The starting design is an antibody Fv modelled against the Sm domain of zebrafish protein LSM12 homolog B. Its light chain rests on a largely hydrophobic patch, while its heavy chain meets the loops nearby. All structures and outcomes here come from computation, not measurement.

Target sequence: APGPGEYFSVGSHVSCLTCLGQRLQGEVVAFDYPSKMLTLKCAPSSGKPNLSDVMLVNLAYVSEVDII

Starting design: VH: QVQLVQSGAEVKKPGASVKVSCKAFGYTDPKQPNHWVRQAPGQGLEWVGWIRFDNGKTNYAQKFQGRVTMTRDTSISTAYMELSRLRSDDTAVYYCARLLHPPQLGPIWGQGTMVTVSS VL: DIQMTQSPSSVSASVGDRVTIACRASESVIFFLNWYQQRPGKAPQLLIYAADNLESGVPSRFSGSGSGTDFTLTINSLQPEDFATYYCQQSLIGRRTFGGGTKLEIK

Predicted complex (target, then binder):
């Protein structure tokens, strides 16, 4: 069985709903279990190809998570 | 600072319907679900479903599909749960709750509404 | 829906004892597992979130552990105020499901 640090593999796609109602969606580029910190690569807010937004998400403070 | 205040106790006969209200005082994010959870006397917690304030979208536990309707009135910050075709095993305390995680606020529960179904 | 199973359903213990409560999910909830305490006549109160994070104001004698499908709540050095029912609850999916509860009675 995977350990807790293995649930969010690099390259997985996830969707998170934050405690403030914001939906964040992207590809996992890193996950640190002790901090519960997830780093996502998301579609760029600028819309420009070749760019991505990087989001830091503390999973201890989200209200739901979906692995897509 | 946030409070959820529910309507008073109800006594109903089998076959009737009950509608429980839950009014929010203070700021709550309308995009976060308002959950309903019930607890029969001496029994455990049972999730009934949720409604989102901003769009009225609902999600019901399978057990209650077809018997529960959740609505809201955004102008008075009030959520409603209506349960129809009541049976004696629907006797329970019905809680509304905002089950958001920190950092701002922990979960917030209403005081509960006792619904008694008896002949 | 994800089924949550708690064991034991009740336990009788003395002040000072160490008590362990188990919760098993029918499918992995990763670490998205909360523990609630409910005292008679009161609404549930959050103790632990994300498997092992203590909620603010919760005594350090409470701890949580586990991931995937198997989780544990531990109370070290049980106190009289810990007489209550304890529930696990998955938070991975917005359709929140609770365990059946564990009633802790003081001998």
């Amino acid at each position: 069985a995977p350990g807790p640090g293995e649930y969010f593999s690099v390259g997985s796609h996830v969707s998170c709903l934050t405690c403030l109602g914001q939906r964040l969606q992207g590809e996992v580029v890193a996950f640190d279990y002790p901090s519960k910190m997830l780093t996502l690569k998301c579609a760029p807010s600028s819309g420009k190809p070749n760019l991505s937004d990087v989001m830091l998400v503390n999973l201890a403070y989200v209200s739901e998570v979906d692995i897509i | 600072q946030v409070q959820l205040v529910q309507s008073g106790a109800e006594v109903k006969k089998p076959g009737a319907s009950v509608k429980v209200s839950c009014k929010a005082f203070g700021y709550t994010d309308p995009k976060q679900p308002n959950h309903w959870v019930r607890q029969a006397p001496g029994q455990g917690l049972e999730w009934v479903g949720w409604i989102r304030f901003d769009n009225g979208k609902t999600n019901y536990a399978q057990k209650f599909q077809g018997r529960v309707t959740m609505t809201r009135d955004t102008s008075i910050s009030t959520a409603y749960m209506e349960l129809s075709r009541l049976r004696s095993d629907d006797t329970a305390v019905y809680y509304c709750a905002r089950l958001l995680h920190p950092p701002q606020l922990g979960p917030i529960w209403g005081q509960g509404t006792m619904v008694t179904v008896s002949s | 829906d994800i089924q949550m199973t708690q064991s034991p359903s009740s336990v009788s213990a003395s002040v000072g004892d160490r008590v362990t409560i188990a919760c098993r999910a029918s499918e992995s909830v990763i670490f998205f597992l909360n523990w609630y305490q409910q005292r008679p006549g009161k609404a549930p109160q959050l103790l632990i979130y994300a498997a092992d994070n203590l909620e603010s104001g919760v005594p350090s004698r409470f701890s949580g552990s586990g991931s995937g499908t198997d989780f544990t709540l531990t109370i070290n050095s049980l106190q009289p105020e810990d007489f209550a029912t304890y529930y696990c609850q998955q938070s991975l999916i917005g359709r929140r499901t609770f365990g059946g509860g564990t009633k802790l009675e003081i001998k």

Binder residues carry H: or L: for the heavy or light chain, each numbered sequentially; target residues have no prefix. L:Ile30, L:Phe31 and L:Phe32 cover the patch, which includes Phe8, Phe31, Tyr33 and Leu59. L:Asp52 forms a salt bridge with Lys36. H:Gln32 and H:Leu100 touch Cys19, and H:Pro102 and H:Pro103 lie against Tyr61.

What happens with the swaps L:F31D and L:A50V? The design is a poorer predicted binder, and the start remains the current lead. No reliable pose emerges. Putting a charge where L:Phe31 nestled among aromatic rings is plausibly costly, though valine might also crowd Ala60.

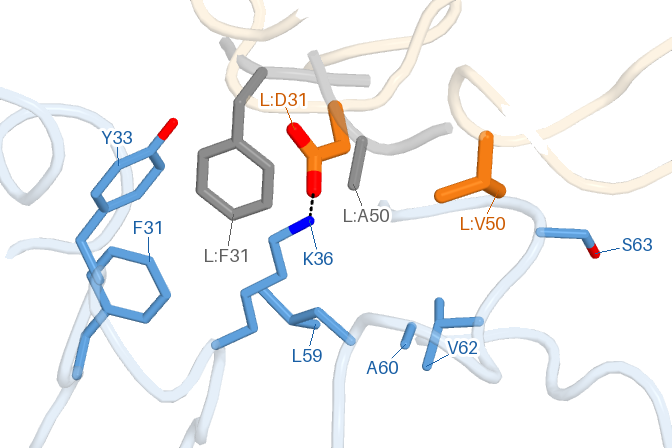
L:F31D and L:A50V near target Phe31, Tyr33 and Ala60, with old side chains gray, new ones orange and target residues blue. The close-ups each come from a single predicted structure, whose polar contacts are dashed; the text follows the consensus of the predictions, so the two can differ.

How does L:F31L fare alongside L:I93N? This design is expected to be a stronger binder and becomes the current lead. Leucine still touches Phe31, Tyr33 and Lys36. Where L:Ile93 had no lasting contact, asparagine pairs backbone to backbone with Val65 and hydrogen-bonds to the Ile67 backbone. Engaging this strand may help, but the round does not separate the swaps.

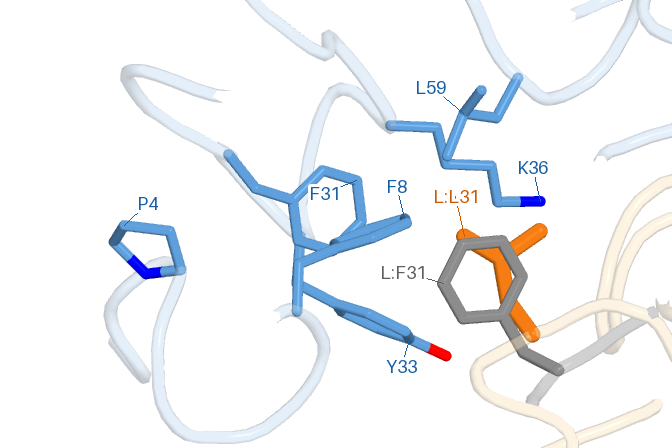
L:F31L among target Phe8, Phe31, Tyr33 and Lys36.

What does H:P102Q do in CDR-H3? It gives a poorer predicted binder and is dropped. Proline only grazed Cys19, Ala60 and Tyr61, but glutamine finds no stable partner, and neighbouring H:Pro103 loses Tyr61. A long side chain may unsettle this loop.

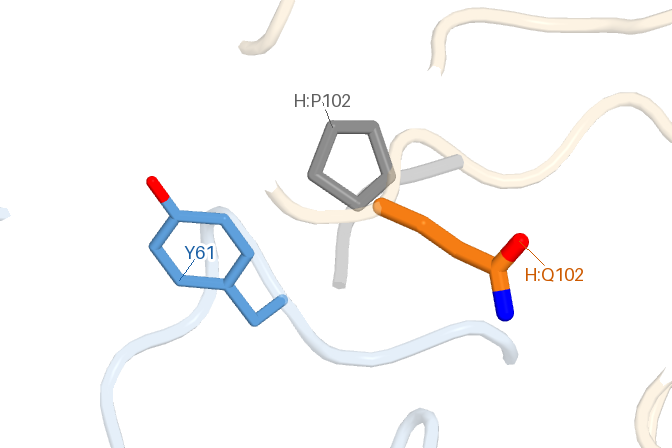
H:P102Q beside target Tyr61.

What about L:N53E in CDR-L2? Predicted binding is about the same, so the current lead stays. A hydrogen bond to the positively charged Lys36 becomes a salt bridge, and glutamate also touches Ala60. Meanwhile H:Gln32 loses its hydrogen bond to Ser63, so gains and losses may cancel.

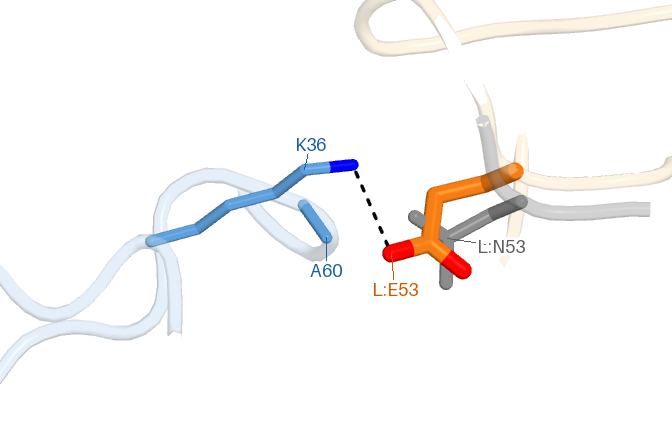
L:N53E with target Lys36 and Ala60.

And if L:N53E comes with H:P102S? The result is a better predicted binder, and both swaps are kept. Serine settles against Cys19, while glutamate again pairs with Lys36. Since L:N53E alone changed little, the gain probably comes from serine or from the combination.

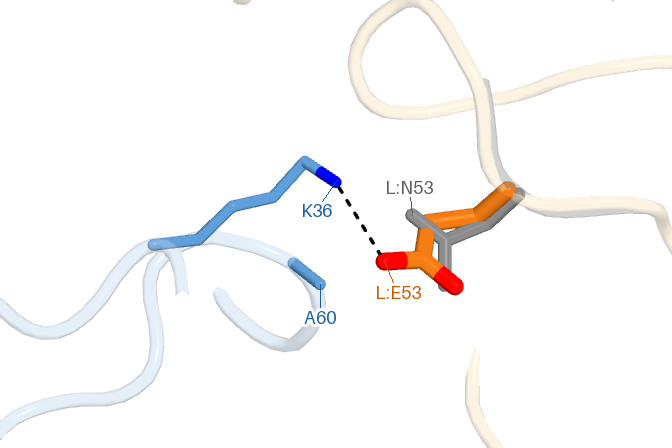
L:N53E, one of this round's swaps, beside target Lys36 and Ala60.

What follows from H:S102G? The design is expected to be a stronger binder and takes the lead. Glycine merely brushes Tyr61, but H:His101 now reaches Cys19, H:Gln32 reaches Leu17 and H:Pro33 reaches Glu64. Removing the side chain may let the surrounding loops sit closer, consistent with the glutamine and serine results.

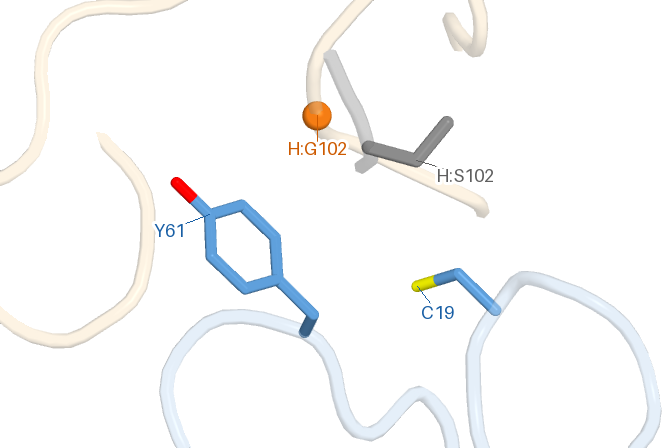
H:S102G near target Cys19 and Tyr61.

How do H:L100V and L:L31W fare together? They make a poorer predicted binder, and neither is kept. Valine retains Cys19. Tryptophan retains Phe31, Tyr33 and Lys36 but misses Leu59, which leucine touches in the current lead. CDR-L1 gains contacts at the target's N-terminus while H:Pro33 loses Glu64. The large ring may alter the fit, though either swap could be responsible.

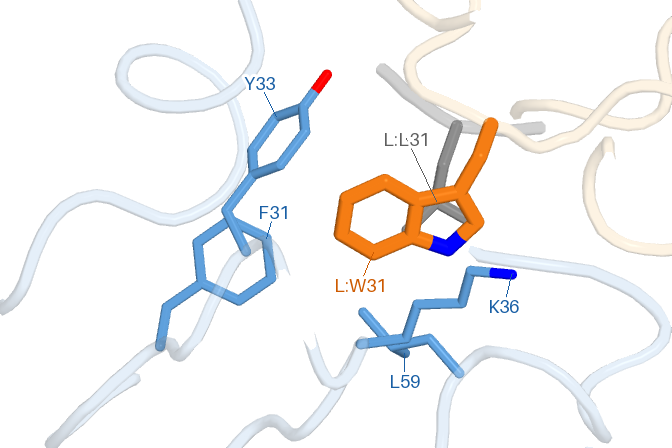
L:L31W with target Phe31, Tyr33, Lys36 and Leu59.

What comes of H:K31E with H:H101P? Predicted binding is essentially unchanged, and the current lead stands. In CDR-H1, glutamate forms a salt bridge with Arg23, where lysine only skimmed Leu17 and Gly21. Proline gives up histidine's close fit against Cys19 and its hydrogen bond to the Ala60 backbone. These effects may offset each other.

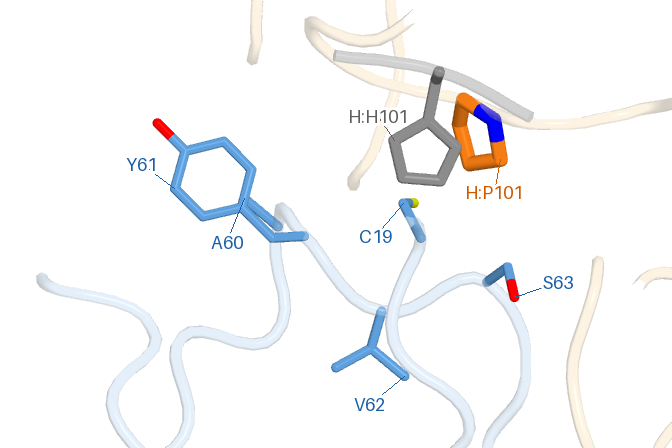
H:H101P near target Cys19, Ala60, Val62 and Ser63.

What does H:L105W change in CDR-H3? The design is a comparable predicted binder and is not adopted. Leucine rested against Cys19 and Leu20, which tryptophan hardly reaches despite its size. H:Gln104 picks up Leu20, perhaps compensating.

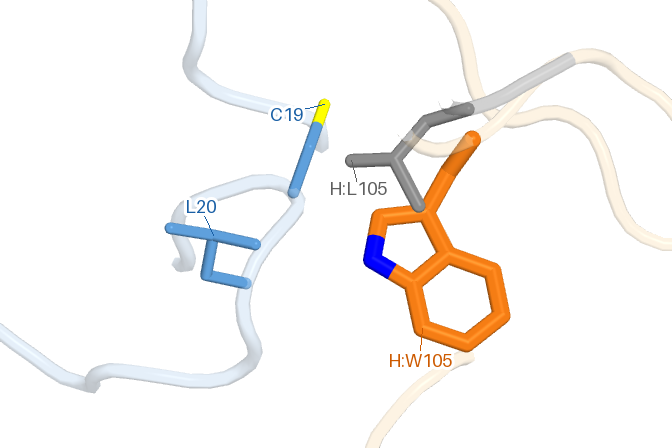
H:L105W beside target Cys19 and Leu20.

What happens when CDR-L1 takes L:L31Y and L:F32I? The design is expected to be a much weaker binder and is set aside. Tyrosine keeps leucine's contacts and adds a hydrogen bond to the Lys36 backbone. Isoleucine, however, loses Leu59 and only grazes Val65, both of which the phenylalanine ring covered. That lost hydrophobic packing is a likely cause, although it is not tested alone.

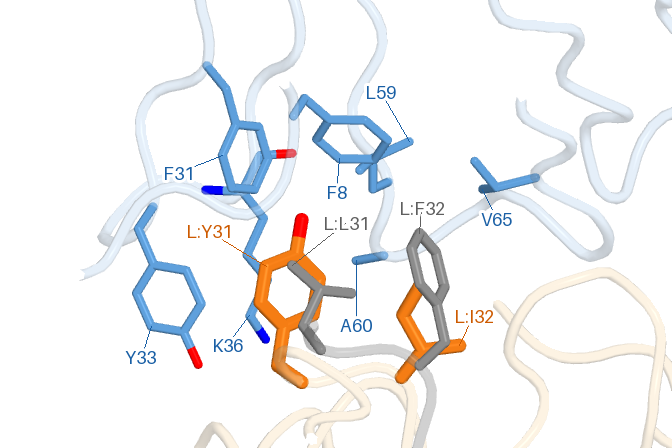
L:L31Y and L:F32I with target Tyr33, Lys36, Leu59 and Val65.

How about L:Y49I with L:N93W? This is a far poorer predicted binder, so the current lead stays. The framework swap, L:Y49I, trades contact with Ala60 for Tyr61. In CDR-L3, tryptophan keeps the backbone pairing with Val65 and lies along the strand, but lacks asparagine's hydrogen bond to Ile67. H:Gln32 also loses Leu17 and Ser63. Added bulk may be a poor substitute for well-placed polar bonds.

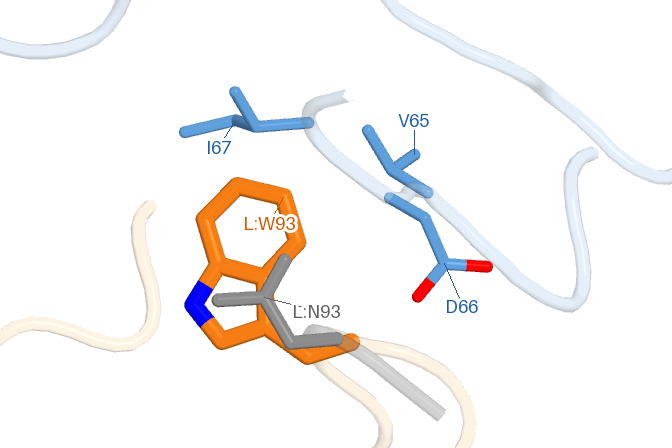
L:N93W along target Val65, Asp66 and Ile67.

Where does H:L105Q take the design? It is a slightly better predicted binder and becomes the current lead. Glutamine gives up leucine's contacts with Cys19 and Leu20, and H:Gln104 takes over Leu20, as it did with tryptophan. The contacts do not explain the small gain.

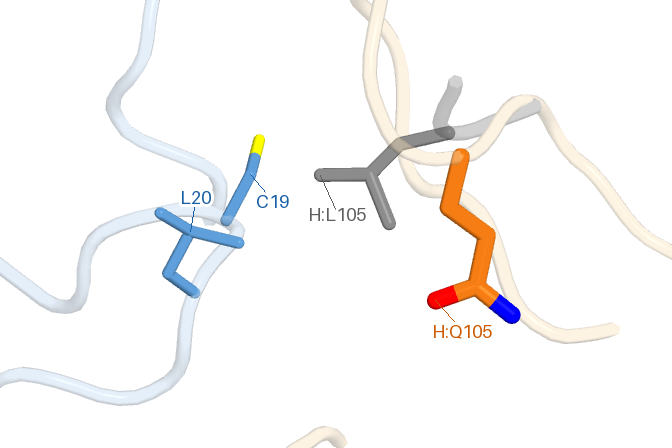
H:L105Q near target Cys19 and Leu20.

What if H:L100V and H:H101P are combined? The design is expected to be a much weaker binder, and both are discarded. Each position lets go of Cys19, the hydrogen bond to Ala60 disappears, and H:Pro103 leaves Tyr61. Proline was tolerated alongside H:K31E, so changing these neighbours together may be what dislodges the loop.

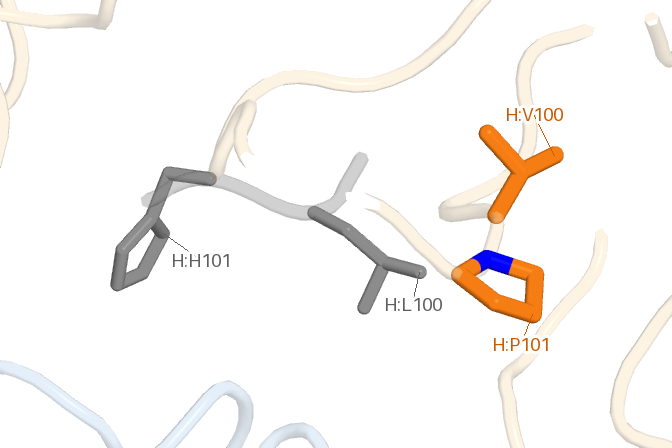
H:H101P and H:L100V, with the old binder laid onto the new pose and no target residue close enough to draw.

What does the charge reversal H:R52D do in CDR-H2? It yields a poorer predicted binder and is not kept. Arginine sat near the similarly charged Arg23, yet aspartate forms no lasting contact there. The pose shifts, and H:Gln32 loses Leu17 and its hydrogen bond to Thr18. That rearrangement may cost more than removing the repulsion saves.

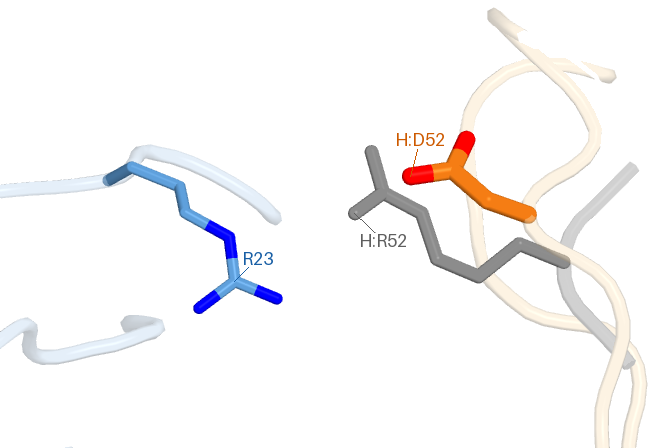
H:R52D near target Arg23.

How do H:Q32T and H:P33I fare in CDR-H1? They make a far poorer predicted binder, leaving the current lead in place. Glutamine had hydrogen-bonded to Ser63 and the backbones of Thr18 and Cys19, while proline rested on Glu64. The variant cannot be placed with confidence, so it is only a guess that these beta-branched residues distort the loop.

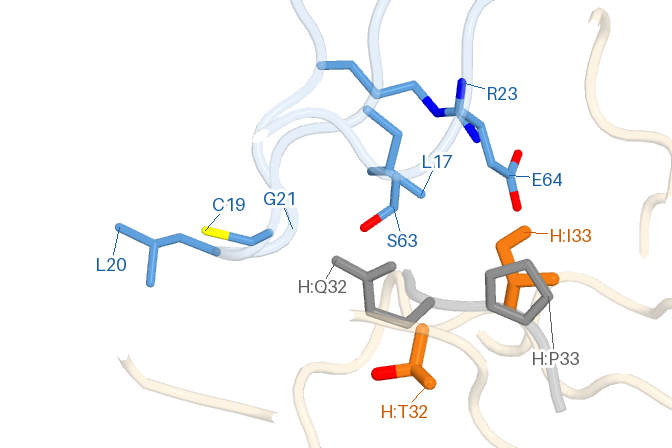
H:Q32T and H:P33I with target Leu17, Cys19, Ser63 and Glu64.

What results from H:Q32F with H:L100F? The design is expected to be a slightly stronger binder, and both swaps carry forward. H:Phe32 replaces glutamine's hydrogen bonds with packing across Leu17, Cys19, Gly21 and Ser63, while H:Phe100 loses leucine's contact with Cys19. The ring in CDR-H1 may supply the benefit, but neither swap is isolated.

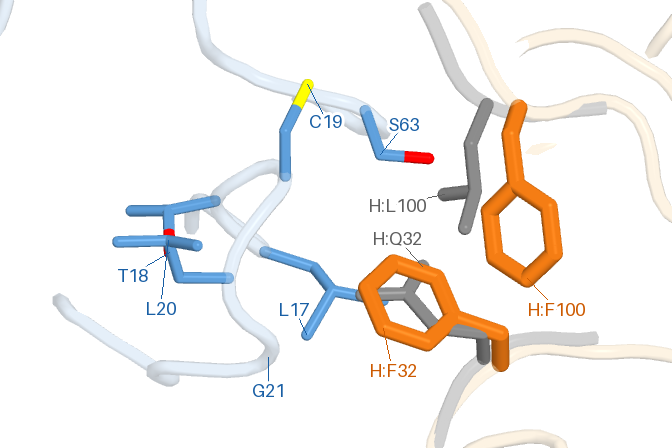
H:Q32F and H:L100F with target Leu17, Cys19, Gly21 and Ser63.

What does L:I30L do in CDR-L1? It gives a poorer predicted binder and is dropped. Leucine keeps Phe8 but exchanges Tyr7 for Glu6, and L:Ser67 loses both its packing and its hydrogen bond with Tyr7. Isoleucine's shape seems to suit this aromatic edge better.

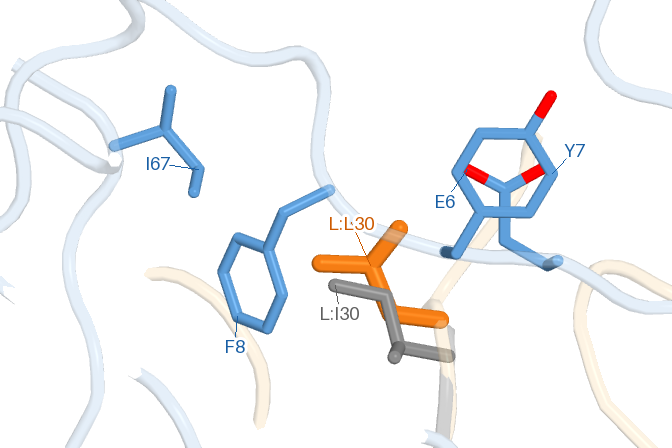
L:I30L beside target Glu6, Tyr7 and Phe8.

The best design overall carries H:Q32F, H:L100F, H:P102G, H:L105Q, L:F31L, L:N53E and L:I93N. It is a far better predicted binder than the start, with an interface modelled at moderate confidence.

Final design: VH: QVQLVQSGAEVKKPGASVKVSCKAFGYTDPKFPNHWVRQAPGQGLEWVGWIRFDNGKTNYAQKFQGRVTMTRDTSISTAYMELSRLRSDDTAVYYCARLFHGPQQGPIWGQGTMVTVSS VL: DIQMTQSPSSVSASVGDRVTIACRASESVILFLNWYQQRPGKAPQLLIYAADELESGVPSRFSGSGSGTDFTLTINSLQPEDFATYYCQQSLNGRRTFGGGTKLEIK

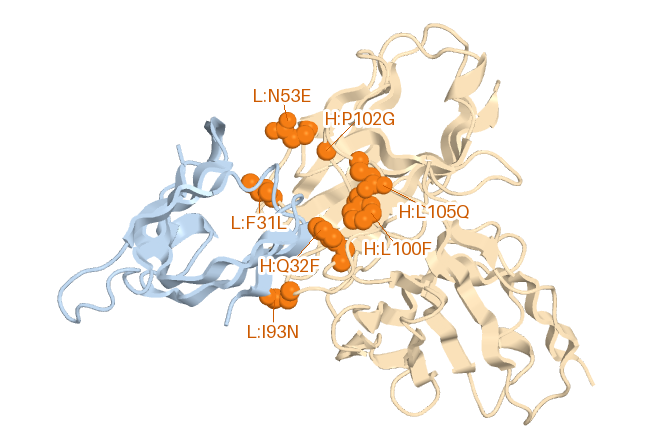
The whole final complex, with the target pale blue, the binder pale orange and side chains that differ from the start as orange spheres.

Against this target, the predictions favor closely fitted hydrophobic side chains in CDR-L1: L:Ile30 on Tyr7 and Phe8, L:Leu31 on Tyr33, and L:Phe32 over Leu59 and Val65. Acidic L:Asp52 and L:Glu53 complement Lys36, although adding the glutamate alone made little difference. Polar L:Asn93 hydrogen-bonds along the strand from Val65 to Ile67.

In the heavy chain, they favor H:Phe32 or H:Gln32 between Leu17 and Ser63, H:Pro33 beside Glu64, H:His101 against Cys19, and a minimal residue such as H:Gly102. They disfavor a long glutamine in place of that small residue, reversing the charge of H:Arg52, and reshaping L:Ile30. On the less certain evidence of paired swaps, they also argue against replacing L:Leu31 with an acid or a bulky ring, and against removing the ring of L:Phe32.